Designing a small binder for a Sphingobacterium lipocalin

A site built largely from loops, with oily side chains lying beside charged ones, poses an awkward chemical problem: a binder has to cover the nonpolar surface without stranding charges away from water. Such was the site on this target, an apolipoprotein D and lipocalin family protein from Sphingobacterium. Every structure and binding effect described here came from a prediction model, so each is a plausible guess and none was measured.

The target sequence: MDNKKKSLLLLTAVAAGTALYSILKPVKSAVVVVPDFDMERFVGEWYEIARLDTKWSRNLKNVLLSLAWNDDDSLRLNIQGYDMVQEKYRQRIGRLRYLDDRESGALKVSYINPFYMGYNIVSVDGDYSQVLVFGQNLDYMCILSREKKIPEALREQYLQYAEESGYALEALVWTVQD

The starting binder, 65 residues long: DDDIDYEHPDEFDPEEVNGYFDYLYDKLANAPEARRAAILAMIRRMRRALEIFLRFLERKRAEAQ

Computed backbone of the complex, before any changes:
Amino acid sequence: MDNKKKSLLLLTAVAAGTALYSILKPVKSAVVVVPDFDMERFVGEWYEIARLDTKWSRNLKNVLLSLAWNDDDSLRLNIQGYDMVQEKYRQRIGRLRYLDDRESGALKVSYINPFYMGYNIVSVDGDYSQVLVFGQNLDYMCILSREKKIPEALREQYLQYAEESGYALEALVWTVQD
Amino acid sequence: DDDIDYEHPDEFDPEEVNGYFDYLYDKLANAPEARRAAILAMIRRMRRALEIFLRFLERKRAEAQ
């Protein structure tokens, strides 16, 4: 038992190391983003119209994103929402930047220093009045709007694009904005 | 490198990071088989990023001496 267990542990460690290297290799996003994205035009307030829930976003209504420039070339992303279970407002602060010098819709966000995650702007509509955001590996998406609702035709376009991209629409939360 | 914020080292909170890793390991332990590889890949990517960042902090501290 001990020798066989030790051999198995050594084989597992070698396999894990090889898999770890392959998994940790950075991969550019396969998501198609808008080719030019002006972060200055993203500044201001945005209502969340819909989201794919995360642990943080569960039970939130009246979710409002406020974006303003930091002292550097990044936006401060202030997300506020009312937790209907805890009966209080919750807030999360992110730092949002372009992924690279192309200044496309490929952005990255940090909520927990020092980590960045993908934040991909895949559609901008209504002269920067609506945006569709995809995260990484189908882990997140949201629909943002300058107003508490969006045109029905655009809603249908966003849902079709999300479904074509692999998102399960039944998991989408339509954010209560009252 | 694209995954790491080197410009705000004073915002780094080890307790917050440790709490987030605890959450991810719990998520991994409770995940369906089909999702375990993806969760593990995320944890390993973030651990590598953290190791790189901690070496950066050590170098920055030494340069300030």

The binder began with an acidic loop, modelled against target Arg95, Arg97 and the stretch from Asn113 to Tyr116. Two helices followed and gathered around target Ile112, Pro114 and Phe115. Each variant was built on the current lead, the best design up to that point, and compared with it.

The first swap was R45Y, in the second helix, where binder Arg45 only grazed target Leu24, Tyr116 and Met117. Computed binding was essentially unchanged, and the swap was set aside. The binder shifted and laid its tyrosine against target Tyr21, Lys25 and Pro26, but lost packing on Leu24 and Leu99, so gains and losses may have cancelled.

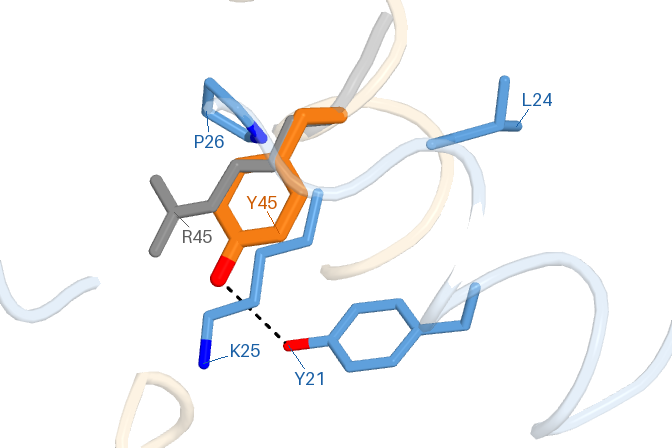
R45Y with the old side chain in gray, the new one in orange, and target Tyr21, Leu24, Lys25 and Pro26 in blue. These views use one predicted model apiece and draw its polar contacts as dashes; the text follows the consensus of the predictions, so the two can differ.

Next came D3M with E11H, both in the loop. Binder Asp3 made a backbone hydrogen bond with target Tyr116, while Glu11 formed a salt bridge with target Arg95 and rested on Asn113. The calculation strongly disfavored the pair. The model could not place this variant reliably. Losing the charge partner of Arg95 was a plausible cause, though neither swap was tested alone.

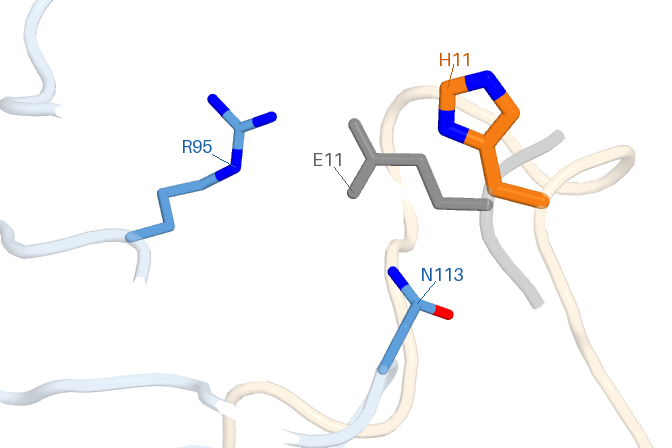
E11H laid onto the earlier pose, beside target Arg95 and Asn113.

M42Q and R44E changed the second helix, where binder Met42 brushed target Met117 and Arg44 lay against target Leu24. Computed binding went up, and this variant became the current lead. Gln42 just reached target Asp139, Glu44 packed on target Leu20 and Leu24, and binder Arg48 picked up target Tyr21. Wider packing may have helped, but the credit could not be divided between the swaps.

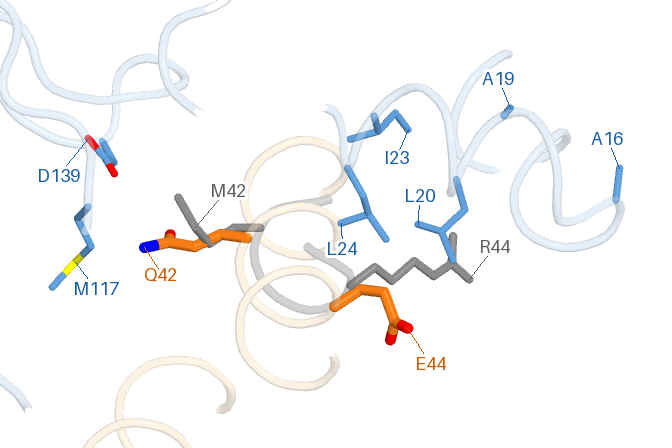
R44E and M42Q near target Leu20, Leu24, Met117 and Asp139.

R45Y was then tried on this background, in which binder Arg45 lightly touched target Leu24, Lys25, Val27 and Gln136. The calculation favored it, and it was carried forward. In a shifted pose, the ring packed on target Tyr21, Leu24, Lys25 and Pro26, and binder Asp1 reached Tyr21 and Lys25. The same swap had been neutral before, so its value apparently depended on the changes at neighboring positions 42 and 44.

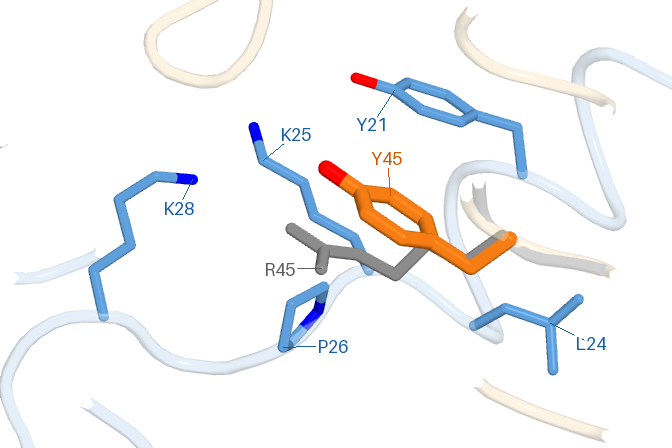
R45Y among target Tyr21, Leu24, Lys25, Pro26 and Lys28.

Another variant combined D1Y and D5E. Binder Asp1 hydrogen-bonded to target Tyr21 and paired with Lys25, while Asp5 lay on target Pro114 and Tyr116, with a backbone hydrogen bond to the proline. Computed binding fell sharply. No trustworthy pose emerged, leaving no contacts to show which swap was responsible.

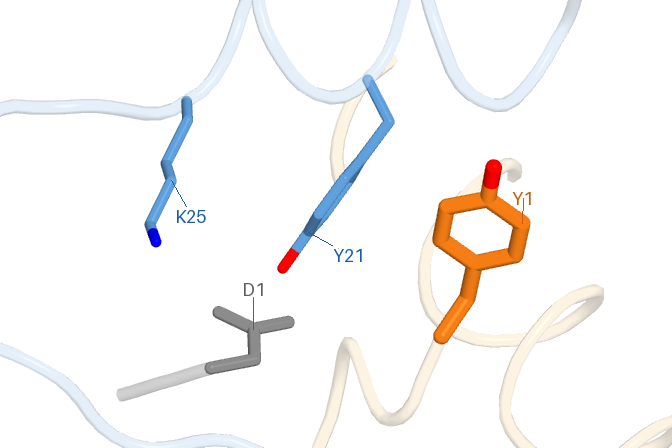
D1Y laid onto the earlier pose, beside target Tyr21 and Lys25.

D1Y was also made alone, replacing the same aspartate that held target Tyr21 and Lys25. This too was heavily disfavored by the calculation. The tyrosine still packed on Tyr21 but made neither polar contact, and as the pose moved, binder Asp3 lost its hold on both residues. A bulky ring probably unsettled this end of the chain. It could account for the previous result, leaving the effect of D5E unknown.

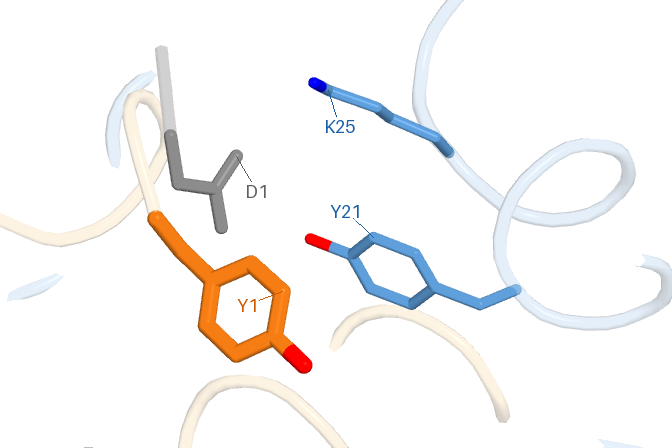
D1Y next to target Tyr21 and Lys25.

I52V removed one carbon from binder Ile52, a second-helix residue that packed on target Tyr21. Computed binding went down. The valine made no lasting contact, the binder moved, and its Asp3 let go of target Tyr21, Lys25 and Lys28. The shorter side chain presumably could not reach the ring and steady this arrangement.

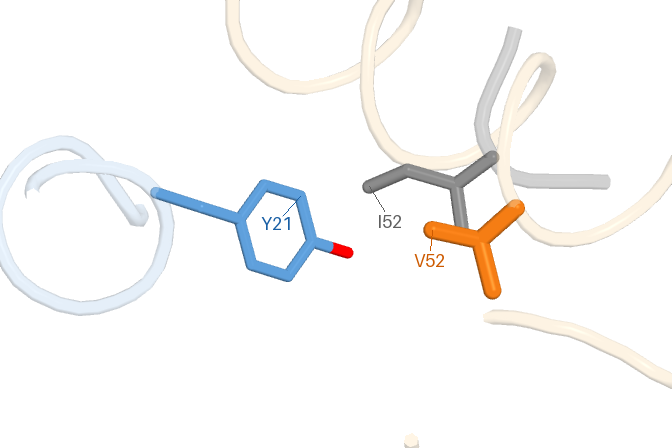
I52V beside target Tyr21.

D2W and I4E returned to the loop. Binder Asp2 paired with target Lys25 and Lys28, packed on Leu99 and made a backbone hydrogen bond to Lys108, while Ile4 sat on target Pro114. The calculation disfavored the variant by a wide margin. Trp2 found no stable partner, and Glu4 only skimmed target Arg97. Binder Asp5 gained salt bridges in the altered pose, but these apparently could not replace the combined loss of charge pairing and nonpolar contact.

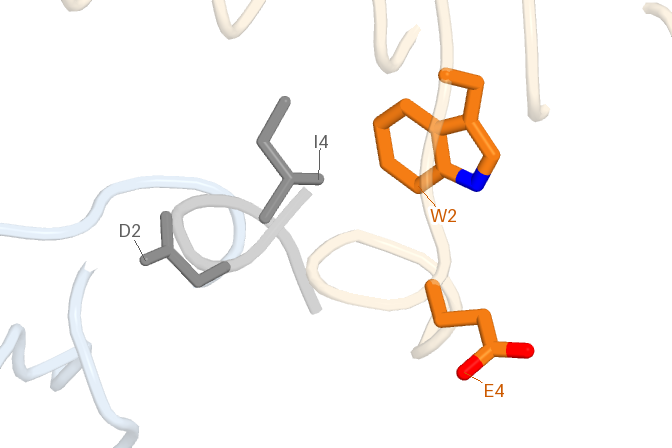
D2W and I4E, with the old binder laid onto the new pose and no target residue drawn.

D3E was paired with E16Q. Binder Asp3 contacted target Tyr21, Lys25 and Lys28 as well as the Tyr116 backbone, and Glu16, in the first helix, packed on target Ile112. A large drop in computed binding followed. Glu3 kept only the backbone bond, and Gln16 hardly met Ile112. Both swaps were chemically mild, yet each gave up contacts, and either could have caused the drop.

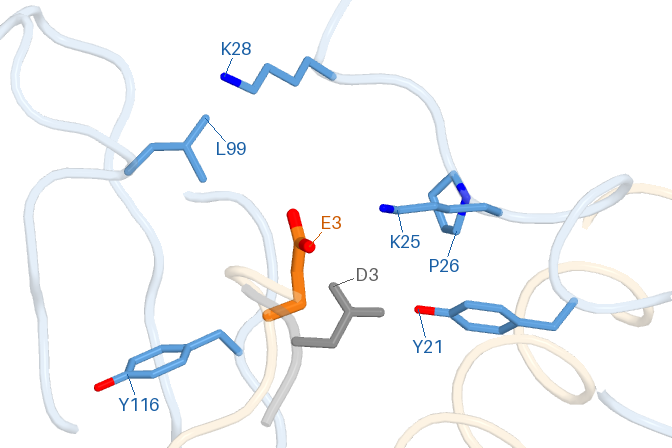
D3E with target Tyr21, Lys25, Lys28 and Tyr116.

A41W put a large ring in the second helix, where binder Ala41 had scarcely reached target Leu24. The calculation disfavored it. The tryptophan did pack on target Leu20 and Leu24, but binder Asp1 and Asp3 lost contacts with target Tyr21, and Asp3 also lost Lys28. The local gain seemed to cost more elsewhere.

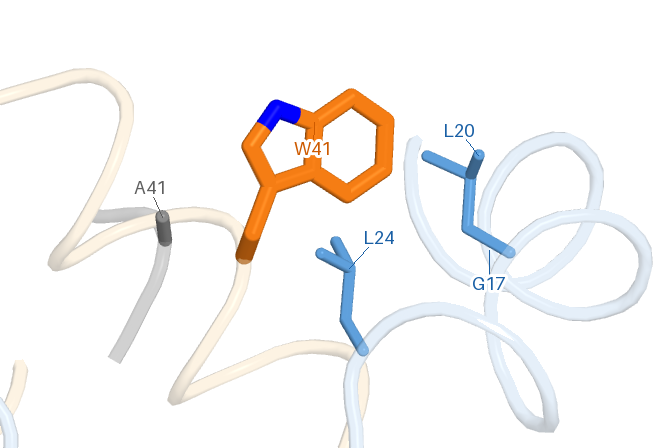
A41W near target Gly17, Leu20 and Leu24.

In the variant with D3W and Y45L, the residues replaced were binder Asp3, with its contacts to target Tyr21, Lys25, Lys28 and Tyr116, and binder Tyr45, which covered target Tyr21 and Leu24 through Pro26. Computed binding held about level, and the current lead stayed. In a new pose, Trp3 kept the backbone bond and spread over target Leu99, Lys108 and Tyr116 through Gly118, while Leu45 retained only Pro26. New packing may have offset what was lost, and position 3 evidently did not always need a charge.

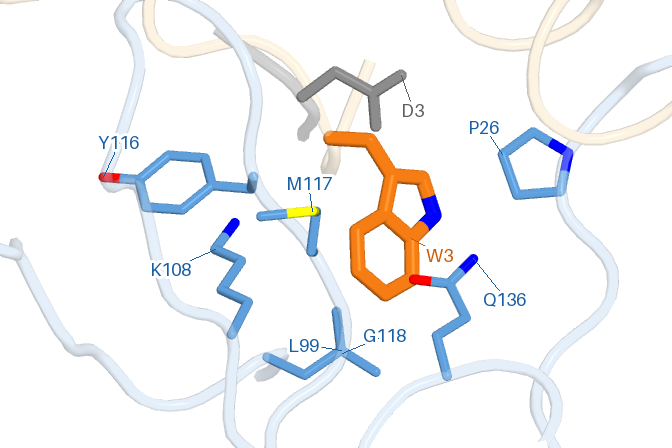
D3W among target Leu99, Lys108, Tyr116, Met117 and Gly118.

D1Q came together with A49L. Binder Asp1 was still bonded to target Tyr21 and Lys25, and Ala49, in the second helix, touched target Tyr21 and Phe115. Computed binding rose, making this the current lead. Gln1 had no regular contact, and Leu49 packed on Phe115. The binder shifted so that its Tyr20 and Phe21 also met Phe115 and its Lys27 paired with target Asp139. Fuller enclosure of the phenylalanine was a likely benefit, although neither swap was isolated. The Asp1 contacts were dispensable in this arrangement.

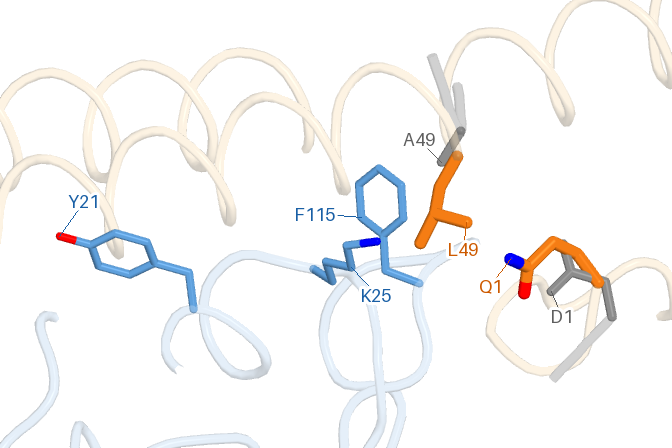
A49L and D1Q with target Tyr21, Lys25 and Phe115.

I4W and M46K replaced binder Ile4, now only glancing off target Pro114 and Tyr116, and Met46, which packed on target Phe115. The pair was strongly disfavored by the calculation, which gave no dependable pose. Burying a lysine charge in the oily cluster around Phe115 would be costly, but the tryptophan might also have contributed.

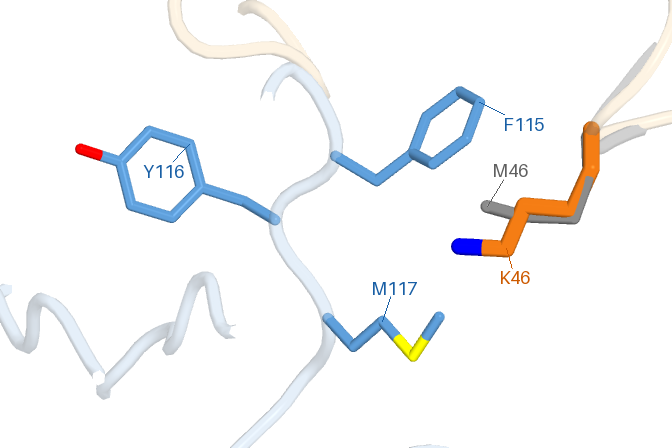
M46K laid onto the earlier pose, near target Phe115, Tyr116 and Met117.

Y20F took the hydroxyl off binder Tyr20, a first-helix residue lying on target Ile112, Phe115 and Met117. The calculation showed no real preference, and tyrosine was retained. The pose shifted, with phenylalanine keeping Ile112 and Phe115 but not Met117, which suggested that the ring did most of the work.

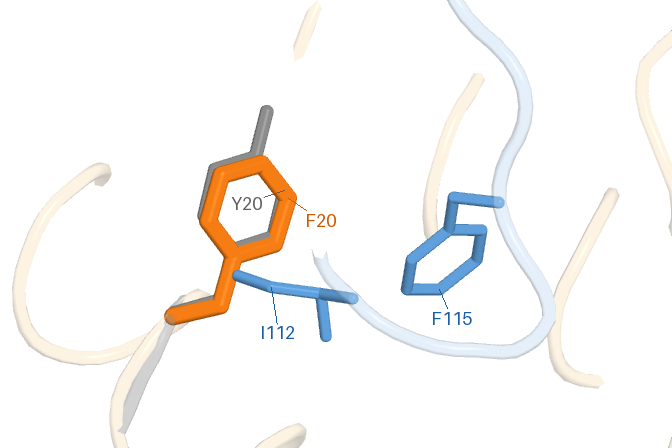
Y20F against target Ile112 and Phe115.

K27Q neutralized binder Lys27, the first-helix salt-bridge partner of target Asp139. Computed binding went down steeply, and the swap was dropped. Glutamine held no consistent contact, and as the binder moved, its Phe12 lost a backbone hydrogen bond to target Asn113 and its Tyr20 left target Met117. The charge pair probably helped fix the orientation of the whole binder.

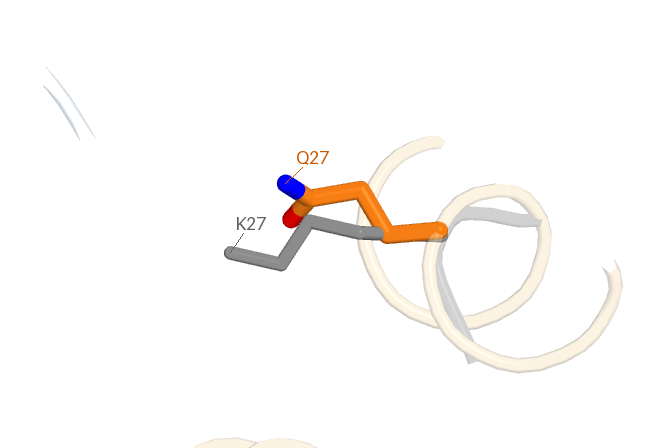
K27Q, with the old binder laid onto the new pose and no target residue drawn.

The best design overall carried D1Q, M42Q, R44E, R45Y and A49L. Its computed binding was far above that of the start, and its interface was predicted with confidence.

Its sequence: QDDIDYEHPDEFDPEEVNGYFDYLYDKLANAPEARRAAILAQIEYMRRLLEIFLRFLERKRAEAQ

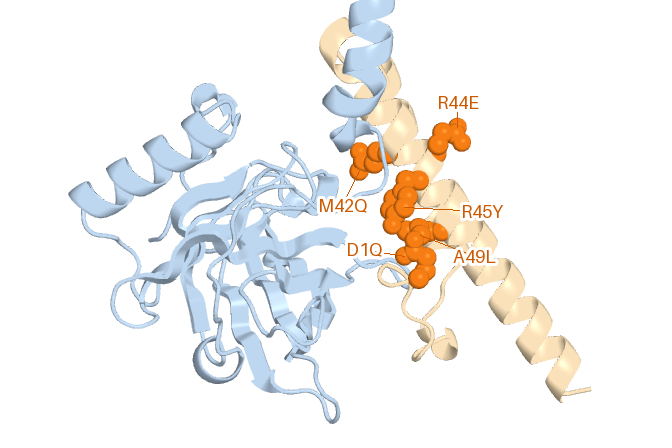
The final complex, with the target pale blue, the binder pale orange and the side chains that differ from the start as orange spheres.

Taken together, the predictions favored a nonpolar pocket for target Phe115, formed by binder Val17, Tyr20, Phe21, Met46, Leu49 and Leu50, with Phe12 and Phe53 on target Pro114. Either aromatic ring served at position 20, and tyrosine at 45 suited target Pro26 once positions 42 and 44 had changed. Around this core, the calculation favored a positive side chain at binder position 27, facing target Asp139. The best model also kept Glu7 and Glu11 opposite target Arg97 and Arg95, along with the loop's backbone hydrogen bonds to target Lys108, Asn113, Pro114 and Tyr116, though none of these was tested alone.

The predictions argued against neutralizing binder Lys27 and, in the backgrounds tried, against tyrosine at position 1, tryptophan at 41 and valine at 52. With less certainty, since they came from paired swaps, they also warned against placing a charge beside target Phe115 or removing the acid that faced target Arg95.